Editing a minibinder against a DUF2155 domain-containing protein

The target is a DUF2155 domain-containing protein, with this sequence: MIRKLCLGLALLAAPLQAQEATNTGTGAVLRGLDKLTGRAYDIEMRAGETAQFARTEISLQECRYPEGDPAGDAFAFLTVREAGNAEPVFRGWMIASSPALNAMDHQRYDVWVLRCTTS

The starting binder has this sequence: GLSEEELEEFVEEKVEEFEEAVKKGDPRKAMKVFGENMGFILMESEEFGLVFYLELIKALKESDNPEMRKLIKYIRILYPPILEMVRRAKAQ

Predicted structure:
């Protein structure tokens, strides 16, 4: 185990994360796709809400957007559960500008974030 | 929770998985390693969480692949809100 190396590296790295500030939106607009029918639906949710989309239940914990540019991108923390299953089919951050990076893995449905809302 | 030694080994393993994904030019796998482990490591130790974050950024900065280097922006943007979520969870 290289404990000394890990600690040494932590001390050398200034807080670069401070340059990428985000603000919290009041909610998000998501898009749900039923791959069987080809139909897409926009789903507007407030942070902290849970909504139904077909046979799935979508919970939005928060949506963050780049400070000073609320239309520039969106980062939404979603939990998606399929009816009858306790384990989520997706839990994590989705990125509006690159939805494929953290995509939900489901045979029939797809869900991703379009933008945060601020009102 | 994990002992300090177990957590250090886990972090090292996940950094290696991330580095391999970067070498293969596989941004989906790289982001999956980040997304699945960043919050867990922070829940166990904010110090090791910072180490994990910094090692991932280092690996990306060393890549010659522009698609891999684009991930720096996303990881930098997501680290603070993940840390906030972890801290709120611990306060409950």
């Amino acid at each position: 185990m290289i404990r000394k190396l890990c600690l040494g590296l932590a001390l050398l790295a200034a807080p670069l994360q401070a340059q990428e500030a985000t603000n919290t939106g009041t909610g998000a607009v998501l898009r749900g796709l039923d791959k069987l029918t080809g139909r897409a639906y926009d789903i507007e949710m407030r942070a902290g809400e849970t909504a139904q989309f077909a046979r799935t239940e979508i919970s939005l914990q928060e949506c963050r957007y780049p400070e000073g540019d609320p239309a520039g991108d969106a980062f939404a923390f979603l939990t998606v559960r399929e009816a009858g299953n306790a384990e989520p089919v997706f839990r994590g951050w989705m990125i509006a500008s690159s939805p494929a990076l953290n995509a939900m893995d489901h045979q029939r449905y797809d869900v991703w974030v379009l933008r945060c809302t601020t009102s | 929770g994990l002992s300090e030694e177990e957590l250090e080994e886990f972090v090292e393993e996940k950094v290696e998985e991330f580095e391999e994904a970067v070498k293969k030019g596989d941004p989906r796998k790289a982001m999956k390693v980040f997304g699945e482990n960043m919050g867990f490591i922070l829940m166990e130790s904010e110090e090791f969480g910072l180490v994990f974050y910094l090692e991932l950024i280092k690996a990306l900065k060393e890549s010659d692949n522009p698609e891999m280097r684009k991930l720096i922006k996303y990881i930098r943007i997501l680290y603070p809100p993940i840390l906030e979520m972890v801290r709120r969870a611990k306060a409950q």

All structures and outcomes here are computer predictions, not measurements.

Following p.Pro81Leu, how does the binder compare with the starting design? It is predicted to bind better, and becomes the current lead. In the binder's fourth helix, leucine rests against target Arg64 and Trp93, as proline did, while binder Arg76 gains backbone hydrogen bonds to target Ala18 and Glu20. Leucine probably covers the tryptophan more fully, and unlike proline it can donate a hydrogen bond within the helix.

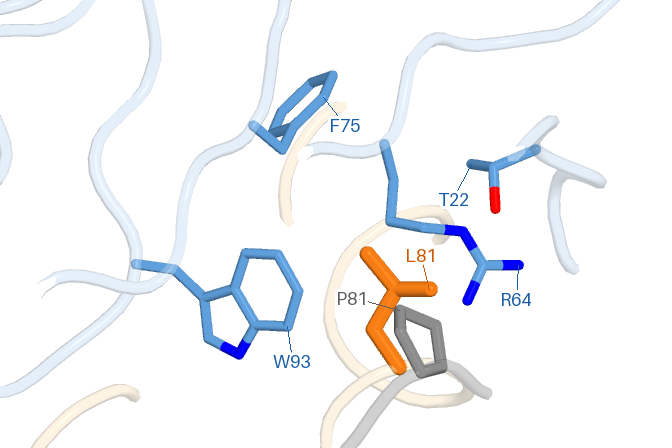
The p.Pro81Leu edit beside target Arg64 and Trp93, with the old side chain gray, the new one orange and target residues blue. These views use one predicted model apiece and draw its polar contacts as dashes; a bond that most other predictions lack is treated as absent in the text.

Is there any binding benefit from p.Leu54Ser, p.Glu55Pro and p.Leu78Met together? None. They are a large predicted liability. Binder positions 54 and 55, in the third helix, lose their faint contact with the target. Met78 keeps leucine's partners, target Phe75 and Trp93, and adds Ile95, but binder Tyr74 loses its hydrogen bond to target Ser98. Proline may disturb the helix, though no edit can be singled out.

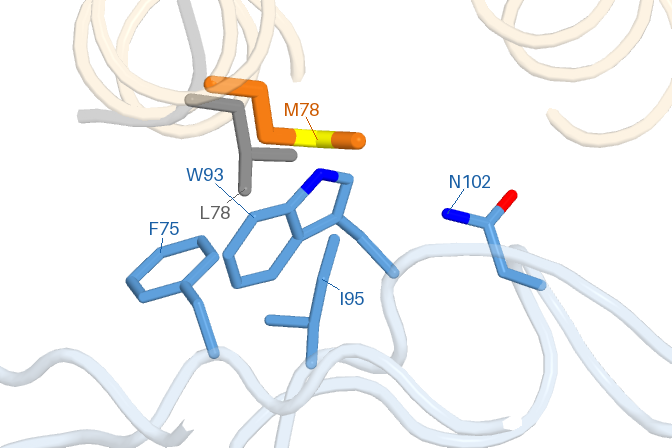
The p.Leu78Met edit near target Phe75, Trp93 and Ile95.

Would p.Met85Tyr make the binder worse or better? Much worse, by prediction. Methionine in the fourth helix lies against target Phe77 and Trp93. Tyrosine gives up both for a hydrogen bond to target Arg91. A flexible, nonpolar chain seems to fit this aromatic patch in a way the rigid ring cannot.

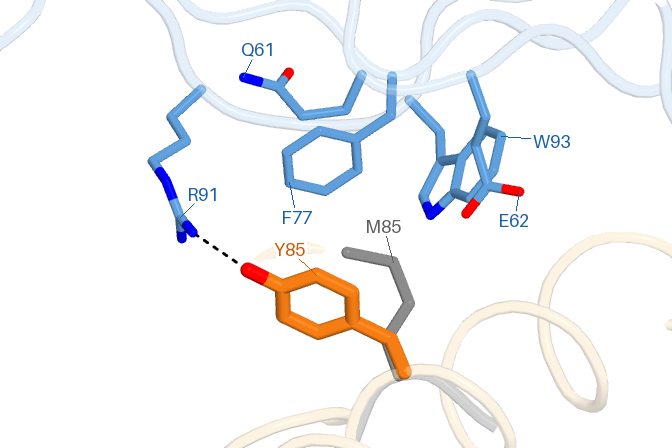
The p.Met85Tyr edit near target Phe77, Arg91 and Trp93.

Does the p.Ile77Leu variant retain, exceed or fall short of the current lead's binding? It is predicted to fall far short. Leucine still meets target Glu20 and Phe75 but loses Pro66, and binder Tyr74 slips off target Phe75. The two side chains are the same size, so moving the branch point away from the backbone is the likely problem.

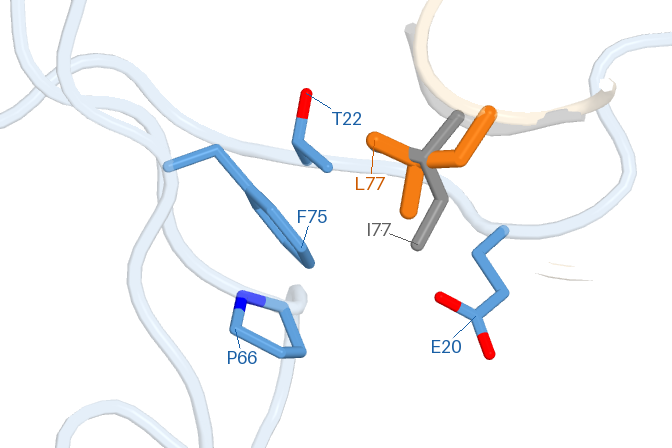
The p.Ile77Leu edit near target Glu20, Pro66 and Phe75.

Is binding tighter or looser after p.Glu4Val, p.Leu78Phe and p.Leu81Val? Much looser, as modelled. Binder position 4 has no lasting contact either way. Phe78 adds target Ile95 to Phe75 and Trp93, and the shorter Val81 still reaches target Arg64 and Trp93. However, binder Met31 leaves target Leu101, and binder Tyr74 leaves target Phe75. Together, the resized side chains may seat the helix less well.

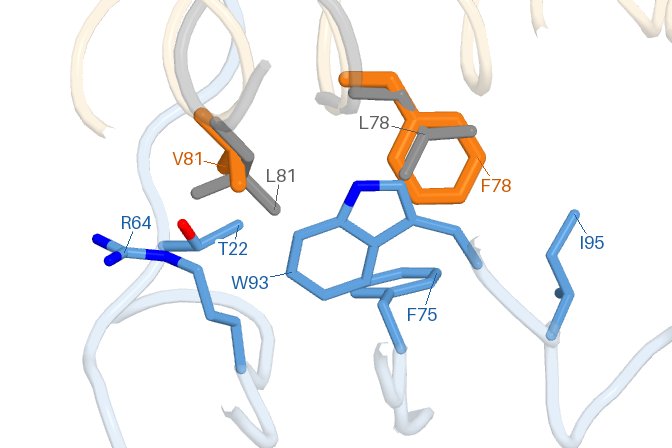
The p.Leu78Phe and p.Leu81Val edits near target Arg64, Phe75, Trp93 and Ile95.

With p.Glu8Pro, p.Glu12Asp and p.Met31Gly, how does the binder compare with the current lead? It is expected to bind far worse. Both glutamates, in the first helix, touch target Ile2 in the lead, and Met31, in the second, touches target Leu101. The variant cannot be placed reliably on the target, so its contacts are unknown. Proline and glycine both tend to destabilize helices, which may contribute.

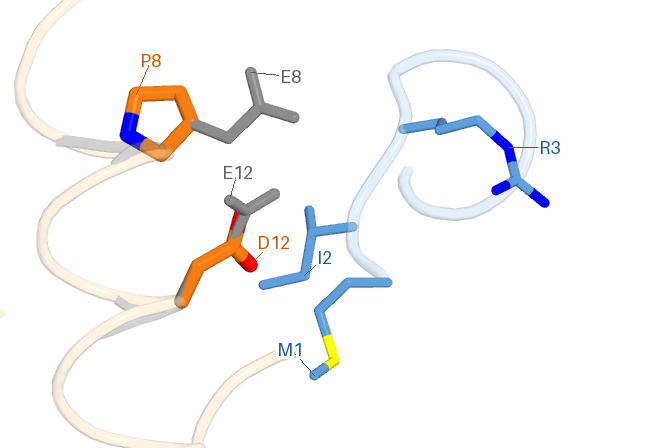
The p.Glu12Asp and p.Glu8Pro edits near target Met1, Ile2 and Arg3, with the variant laid onto the earlier design's pose.

Does p.Val11Trp bring any binding benefit? Neither benefit nor harm is predicted, and the lead stays. The large ring in the binder's first helix lies against target Arg3, whereas valine touches Ile2. Binder Glu12 also lets go of Ile2, suggesting that contacts at this tip of the target are interchangeable.

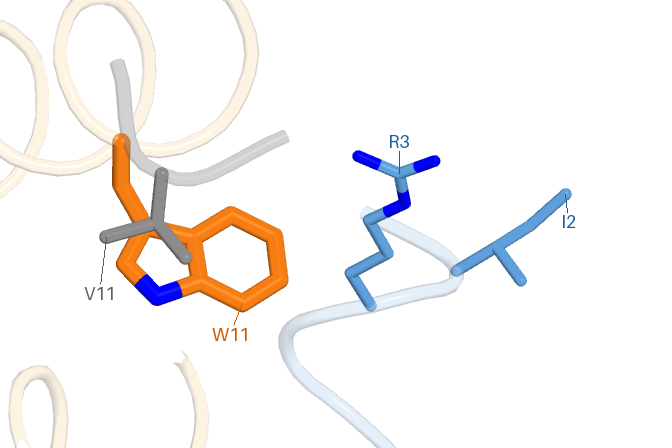
The p.Val11Trp edit beside target Ile2 and Arg3.

Would p.Lys61Ala, p.Tyr74Arg and p.Arg88Asp weaken or strengthen binding? They are predicted to weaken it greatly, leaving no dependable binding arrangement. In the lead, binder Lys61 has no regular partner, but Tyr74 nestles among target Phe75, Ile95, Ser98 and Leu101 and hydrogen-bonds to Ser97 and Ser98. Binder Arg88 forms a salt bridge with target Glu62. Putting a charge in the largely nonpolar tyrosine site and reversing the charge facing Glu62 are both plausible causes.

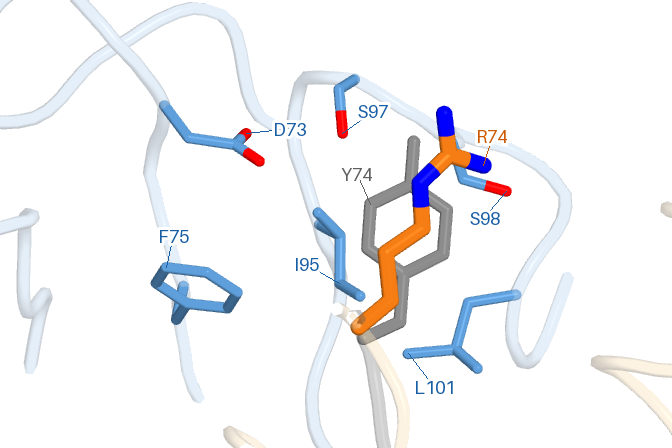
The p.Tyr74Arg edit among target Phe75, Ile95, Ser97, Ser98 and Leu101.

Does p.Glu8Arg retain, exceed or fall short of the current lead's binding? It retains it in the prediction, without displacing the lead. Glutamate touches target Ile2, while arginine only grazes Leu5. Tolerating a charge reversal suggests that this first-helix position contributes little to the interface.

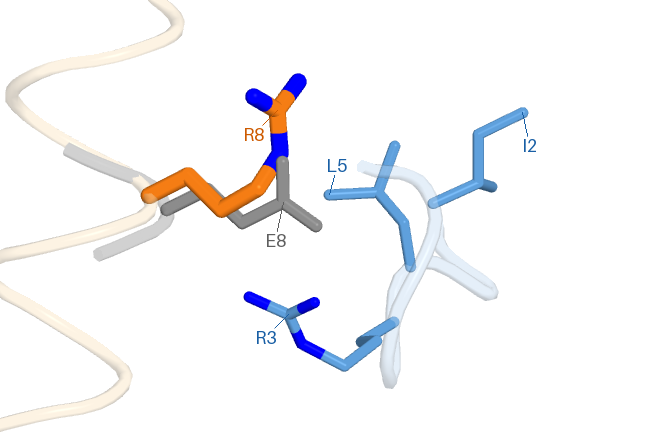
The p.Glu8Arg edit near target Ile2, Arg3 and Leu5.

Is binding tighter or looser after p.Tyr79Phe? Neither, really, as computed, so the edit is set aside. Without its hydroxyl, this fourth-helix ring moves from target Gln19 to Ala18. Binder Arg76 loses Ala18, while binder Glu47 and Leu50 pick up target Leu7 and Ala10. The gains and losses may cancel.

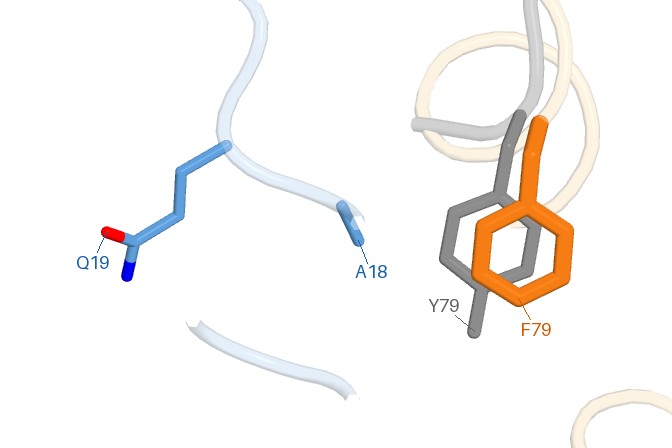
The p.Tyr79Phe edit beside target Ala18 and Gln19.

Following p.Tyr53Phe, p.Lys58Glu and p.Ile82Tyr, how does the binder compare with the current lead? It is predicted to bind better, and all three edits carry forward. In the third helix, Phe53 trades tyrosine's hydrogen bond to the backbone of target Ala18 for nonpolar contact with that residue, and position 58 remains uninvolved. Tyr82 meets target Trp93 as isoleucine did, perhaps with a broader surface. Binder Arg76 loses its hydrogen bond to Ala18. The credit cannot be divided among the edits.

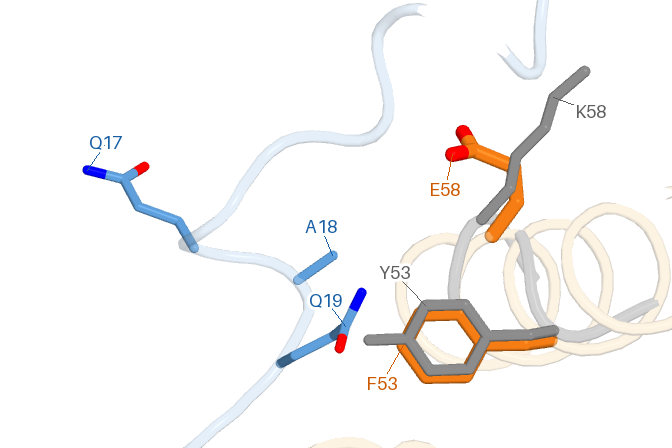
The p.Tyr53Phe and p.Lys58Glu edits, with target Gln17, Ala18 and Gln19.

Is there any benefit from p.Ile77Met, p.Tyr79Gln and p.Glu84Asp? None, and the predicted cost is large. Met77 keeps target Phe75 but loses Glu20, Gln79 only brushes target Gln19, and Asp84 preserves the salt bridge to target Arg64. The binder shifts, parting its Pro27 from target Leu101 and breaking its Tyr74 hydrogen bond to target Ser97. A surviving salt bridge apparently cannot make up for the changed fit.

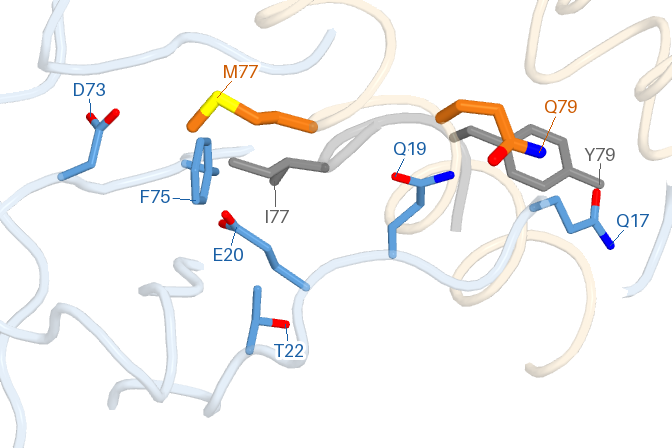
The p.Ile77Met and p.Tyr79Gln edits near target Gln19, Glu20 and Phe75.

Would p.Arg28Thr make the binder worse or better? Neither, according to the prediction, and arginine stays. From the second helix it hydrogen-bonds to the backbone of target Ala100, whereas threonine only skims Ala100 and Leu101. That bond may be dispensable, or offset by binder Arg76 regaining its bond to target Ala18.

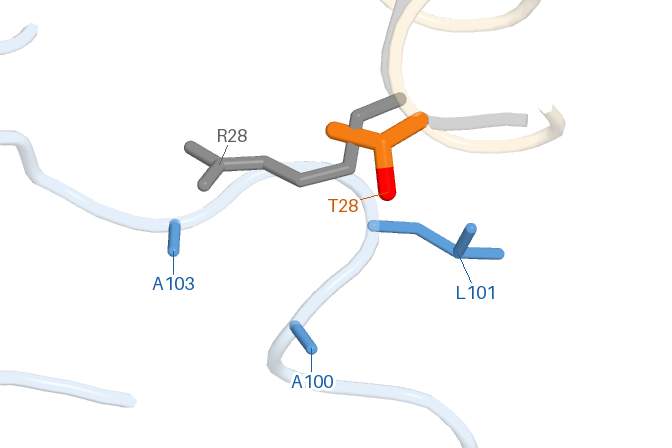
The p.Arg28Thr edit beside target Ala100 and Leu101.

Does the p.Ile77Thr variant retain, exceed or fall short of the current lead's binding? It is predicted to exceed it, and becomes the lead. Threonine keeps target Phe75 and releases Glu20, which binder Lys73 now touches. Binder Arg76 also recovers its hydrogen bond to target Ala18. Unlike the leucine and methionine of earlier rounds, threonine branches next to the backbone as isoleucine does. Being smaller and more polar, it may also sit more easily near the glutamate.

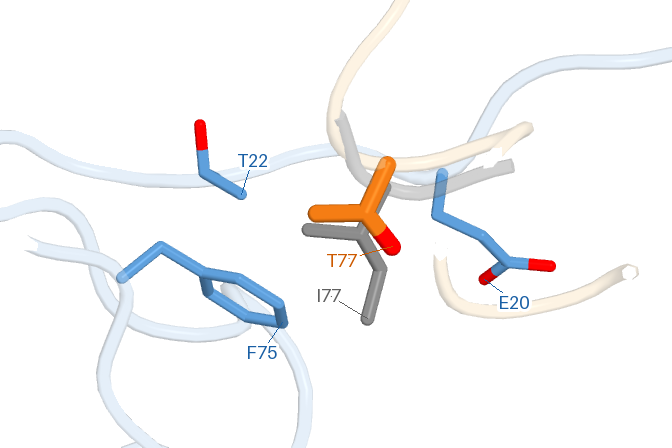
The p.Ile77Thr edit near target Glu20, Thr22 and Phe75.

Is binding tighter or looser after p.Glu47Ala, p.Tyr74Asp and p.Arg76Lys? Far looser, as modelled. Ala47 keeps only a trace of glutamate's contact with target Leu11. Asp74 retains target Ile95 and a hydrogen bond to Ser98, but loses Phe75, Ser97 and Leu101. Lys76 holds none of arginine's contacts along target Gln17 to Glu20, and the binder moves. Weakening two anchors at once probably explains the drop.

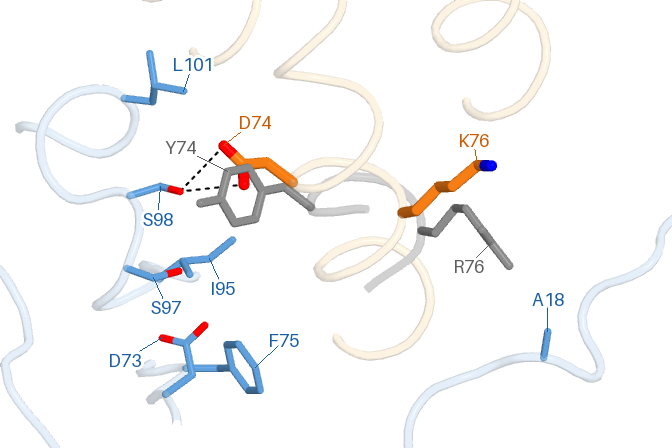
The p.Tyr74Asp and p.Arg76Lys edits near target Ala18, Phe75, Ile95, Ser98 and Leu101.

After p.Leu81Ser, how does the binder compare with the current lead? It is expected to bind much worse. Serine still touches target Trp93 and replaces leucine's packing against Arg64 with a hydrogen bond. As with the earlier proline and valine, a smaller side chain appears to cover this site less well, and the new bond does not compensate.

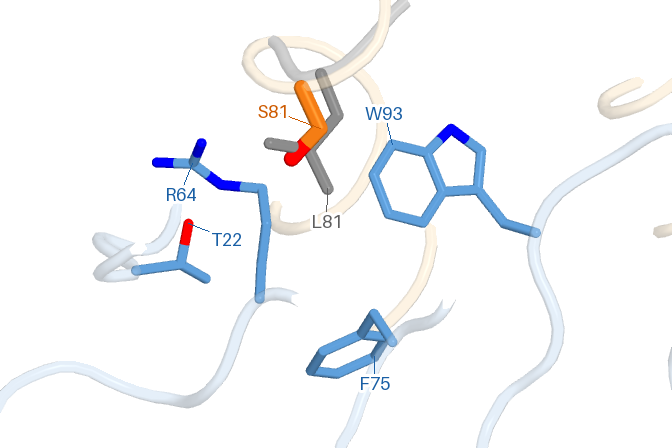
The p.Leu81Ser edit beside target Arg64 and Trp93.

Does p.Lys70Arg offer any binding benefit? The prediction shows no benefit and no harm, so lysine stays. This fourth-helix position keeps its positive charge and has no persistent target contact in either form. A salt bridge appears elsewhere, between binder Glu12 and target Arg3, without improving the outcome.

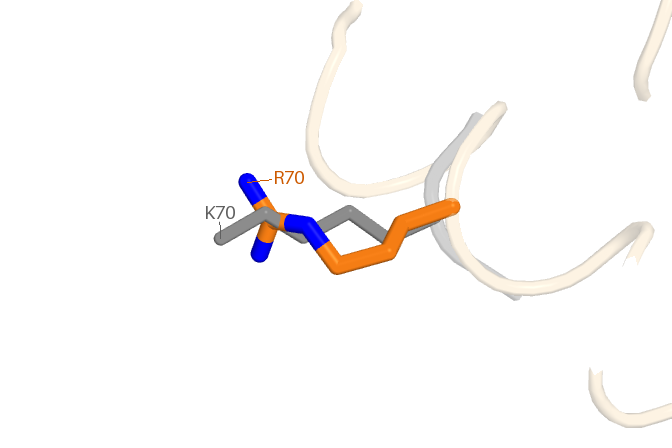
The p.Lys70Arg edit, with no target residue close enough to be drawn.

Would p.Arg76Gln leave the binder worse or better? Worse, by prediction. Glutamine still lies along target Ala18, Gln19 and Glu20 and keeps the backbone-to-backbone hydrogen bond with Glu20. It loses the salt bridge to Glu20 and the hydrogen bonds to the Gln17 and Ala18 backbone. Since the lysine tried earlier also loses these, arginine's broad hydrogen-bonding tip seems to matter along with its charge.

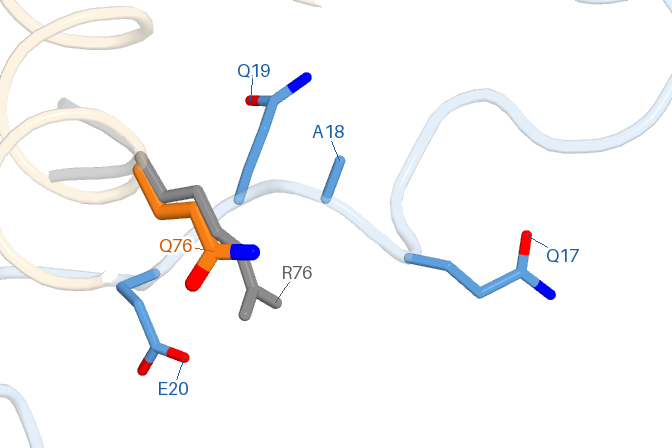
The p.Arg76Gln edit beside target Gln17, Ala18, Gln19 and Glu20.

Does a variant with p.Tyr74Leu, p.Leu78Met and p.Pro80Phe retain, exceed or fall short of the current lead's binding? It falls far short in the prediction. Leu74 keeps target Phe75 and Ile95 but loses Leu101 and the serine hydrogen bonds. Met78 swaps target Trp93 for Ile95, and Phe80 touches target Ala18 where proline touched Gln19. Binder Leu71 also leaves target Leu101, and binder Arg76 loses hydrogen bonds. Nonpolar character alone may be insufficient at position 74, though the other edits could share the blame.

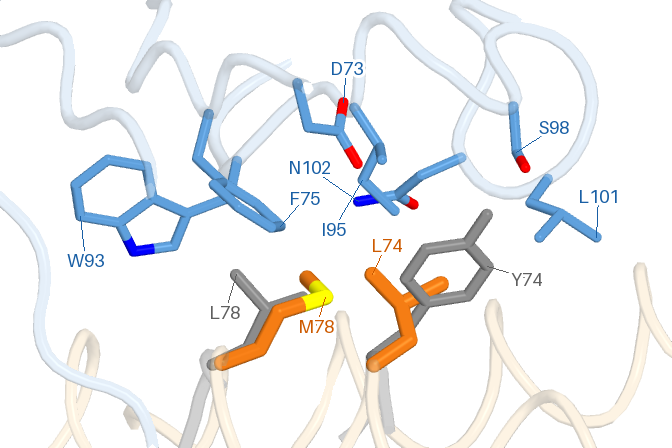
The p.Tyr74Leu and p.Leu78Met edits near target Phe75, Trp93, Ile95, Ser98 and Leu101.

The best design overall carries p.Tyr53Phe, p.Lys58Glu, p.Ile77Thr, p.Pro81Leu and p.Ile82Tyr. It has a confidently modelled interface and is predicted to bind far better than the starting design. Its sequence is: GLSEEELEEFVEEKVEEFEEAVKKGDPRKAMKVFGENMGFILMESEEFGLVFFLELIEALKESDNPEMRKLIKYIRTLYPLYLEMVRRAKAQ

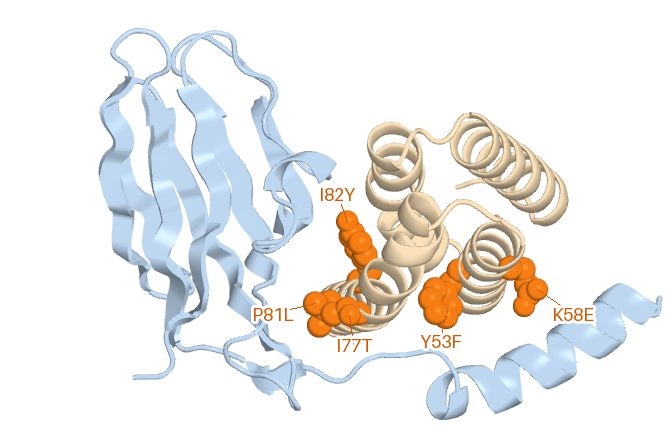
The whole final complex, with the target pale blue, the binder pale orange and side chains that differ from the start shown as orange spheres.

The predictions favor a binder whose fourth helix lays well-fitted side chains across the target's strands. Binder Leu78, Leu81, Tyr82 and Met85 surround target Trp93, with the clearest evidence for a full-sized nonpolar residue at 81 and a flexible one at 85. Beside target Phe75, position 77 does best with a compact side chain branched near the backbone, preferably threonine. Tyrosine at 74 combines a ring for target Phe75, Ile95 and Leu101 with hydrogen bonds to Ser97 and Ser98, although it and Leu78 are only ever replaced alongside other edits.

Around that core, the predictions favor arginine at 76 for the target's Gln17 to Glu20 stretch. The best design also keeps binder Glu84 and Arg88 opposite target Arg64 and Glu62, and binder Pro27, Met31 and Leu71 against target Leu101. Positions 8, 11, 28, 70 and 79 each tolerate at least one substitution. The predictions argue against trading nonpolar packing near Trp93 for a hydrogen bond, placing leucine at 77 or removing the arginine at 76. Less directly, they also disfavor a charge at 74 and new prolines or glycines within the helices.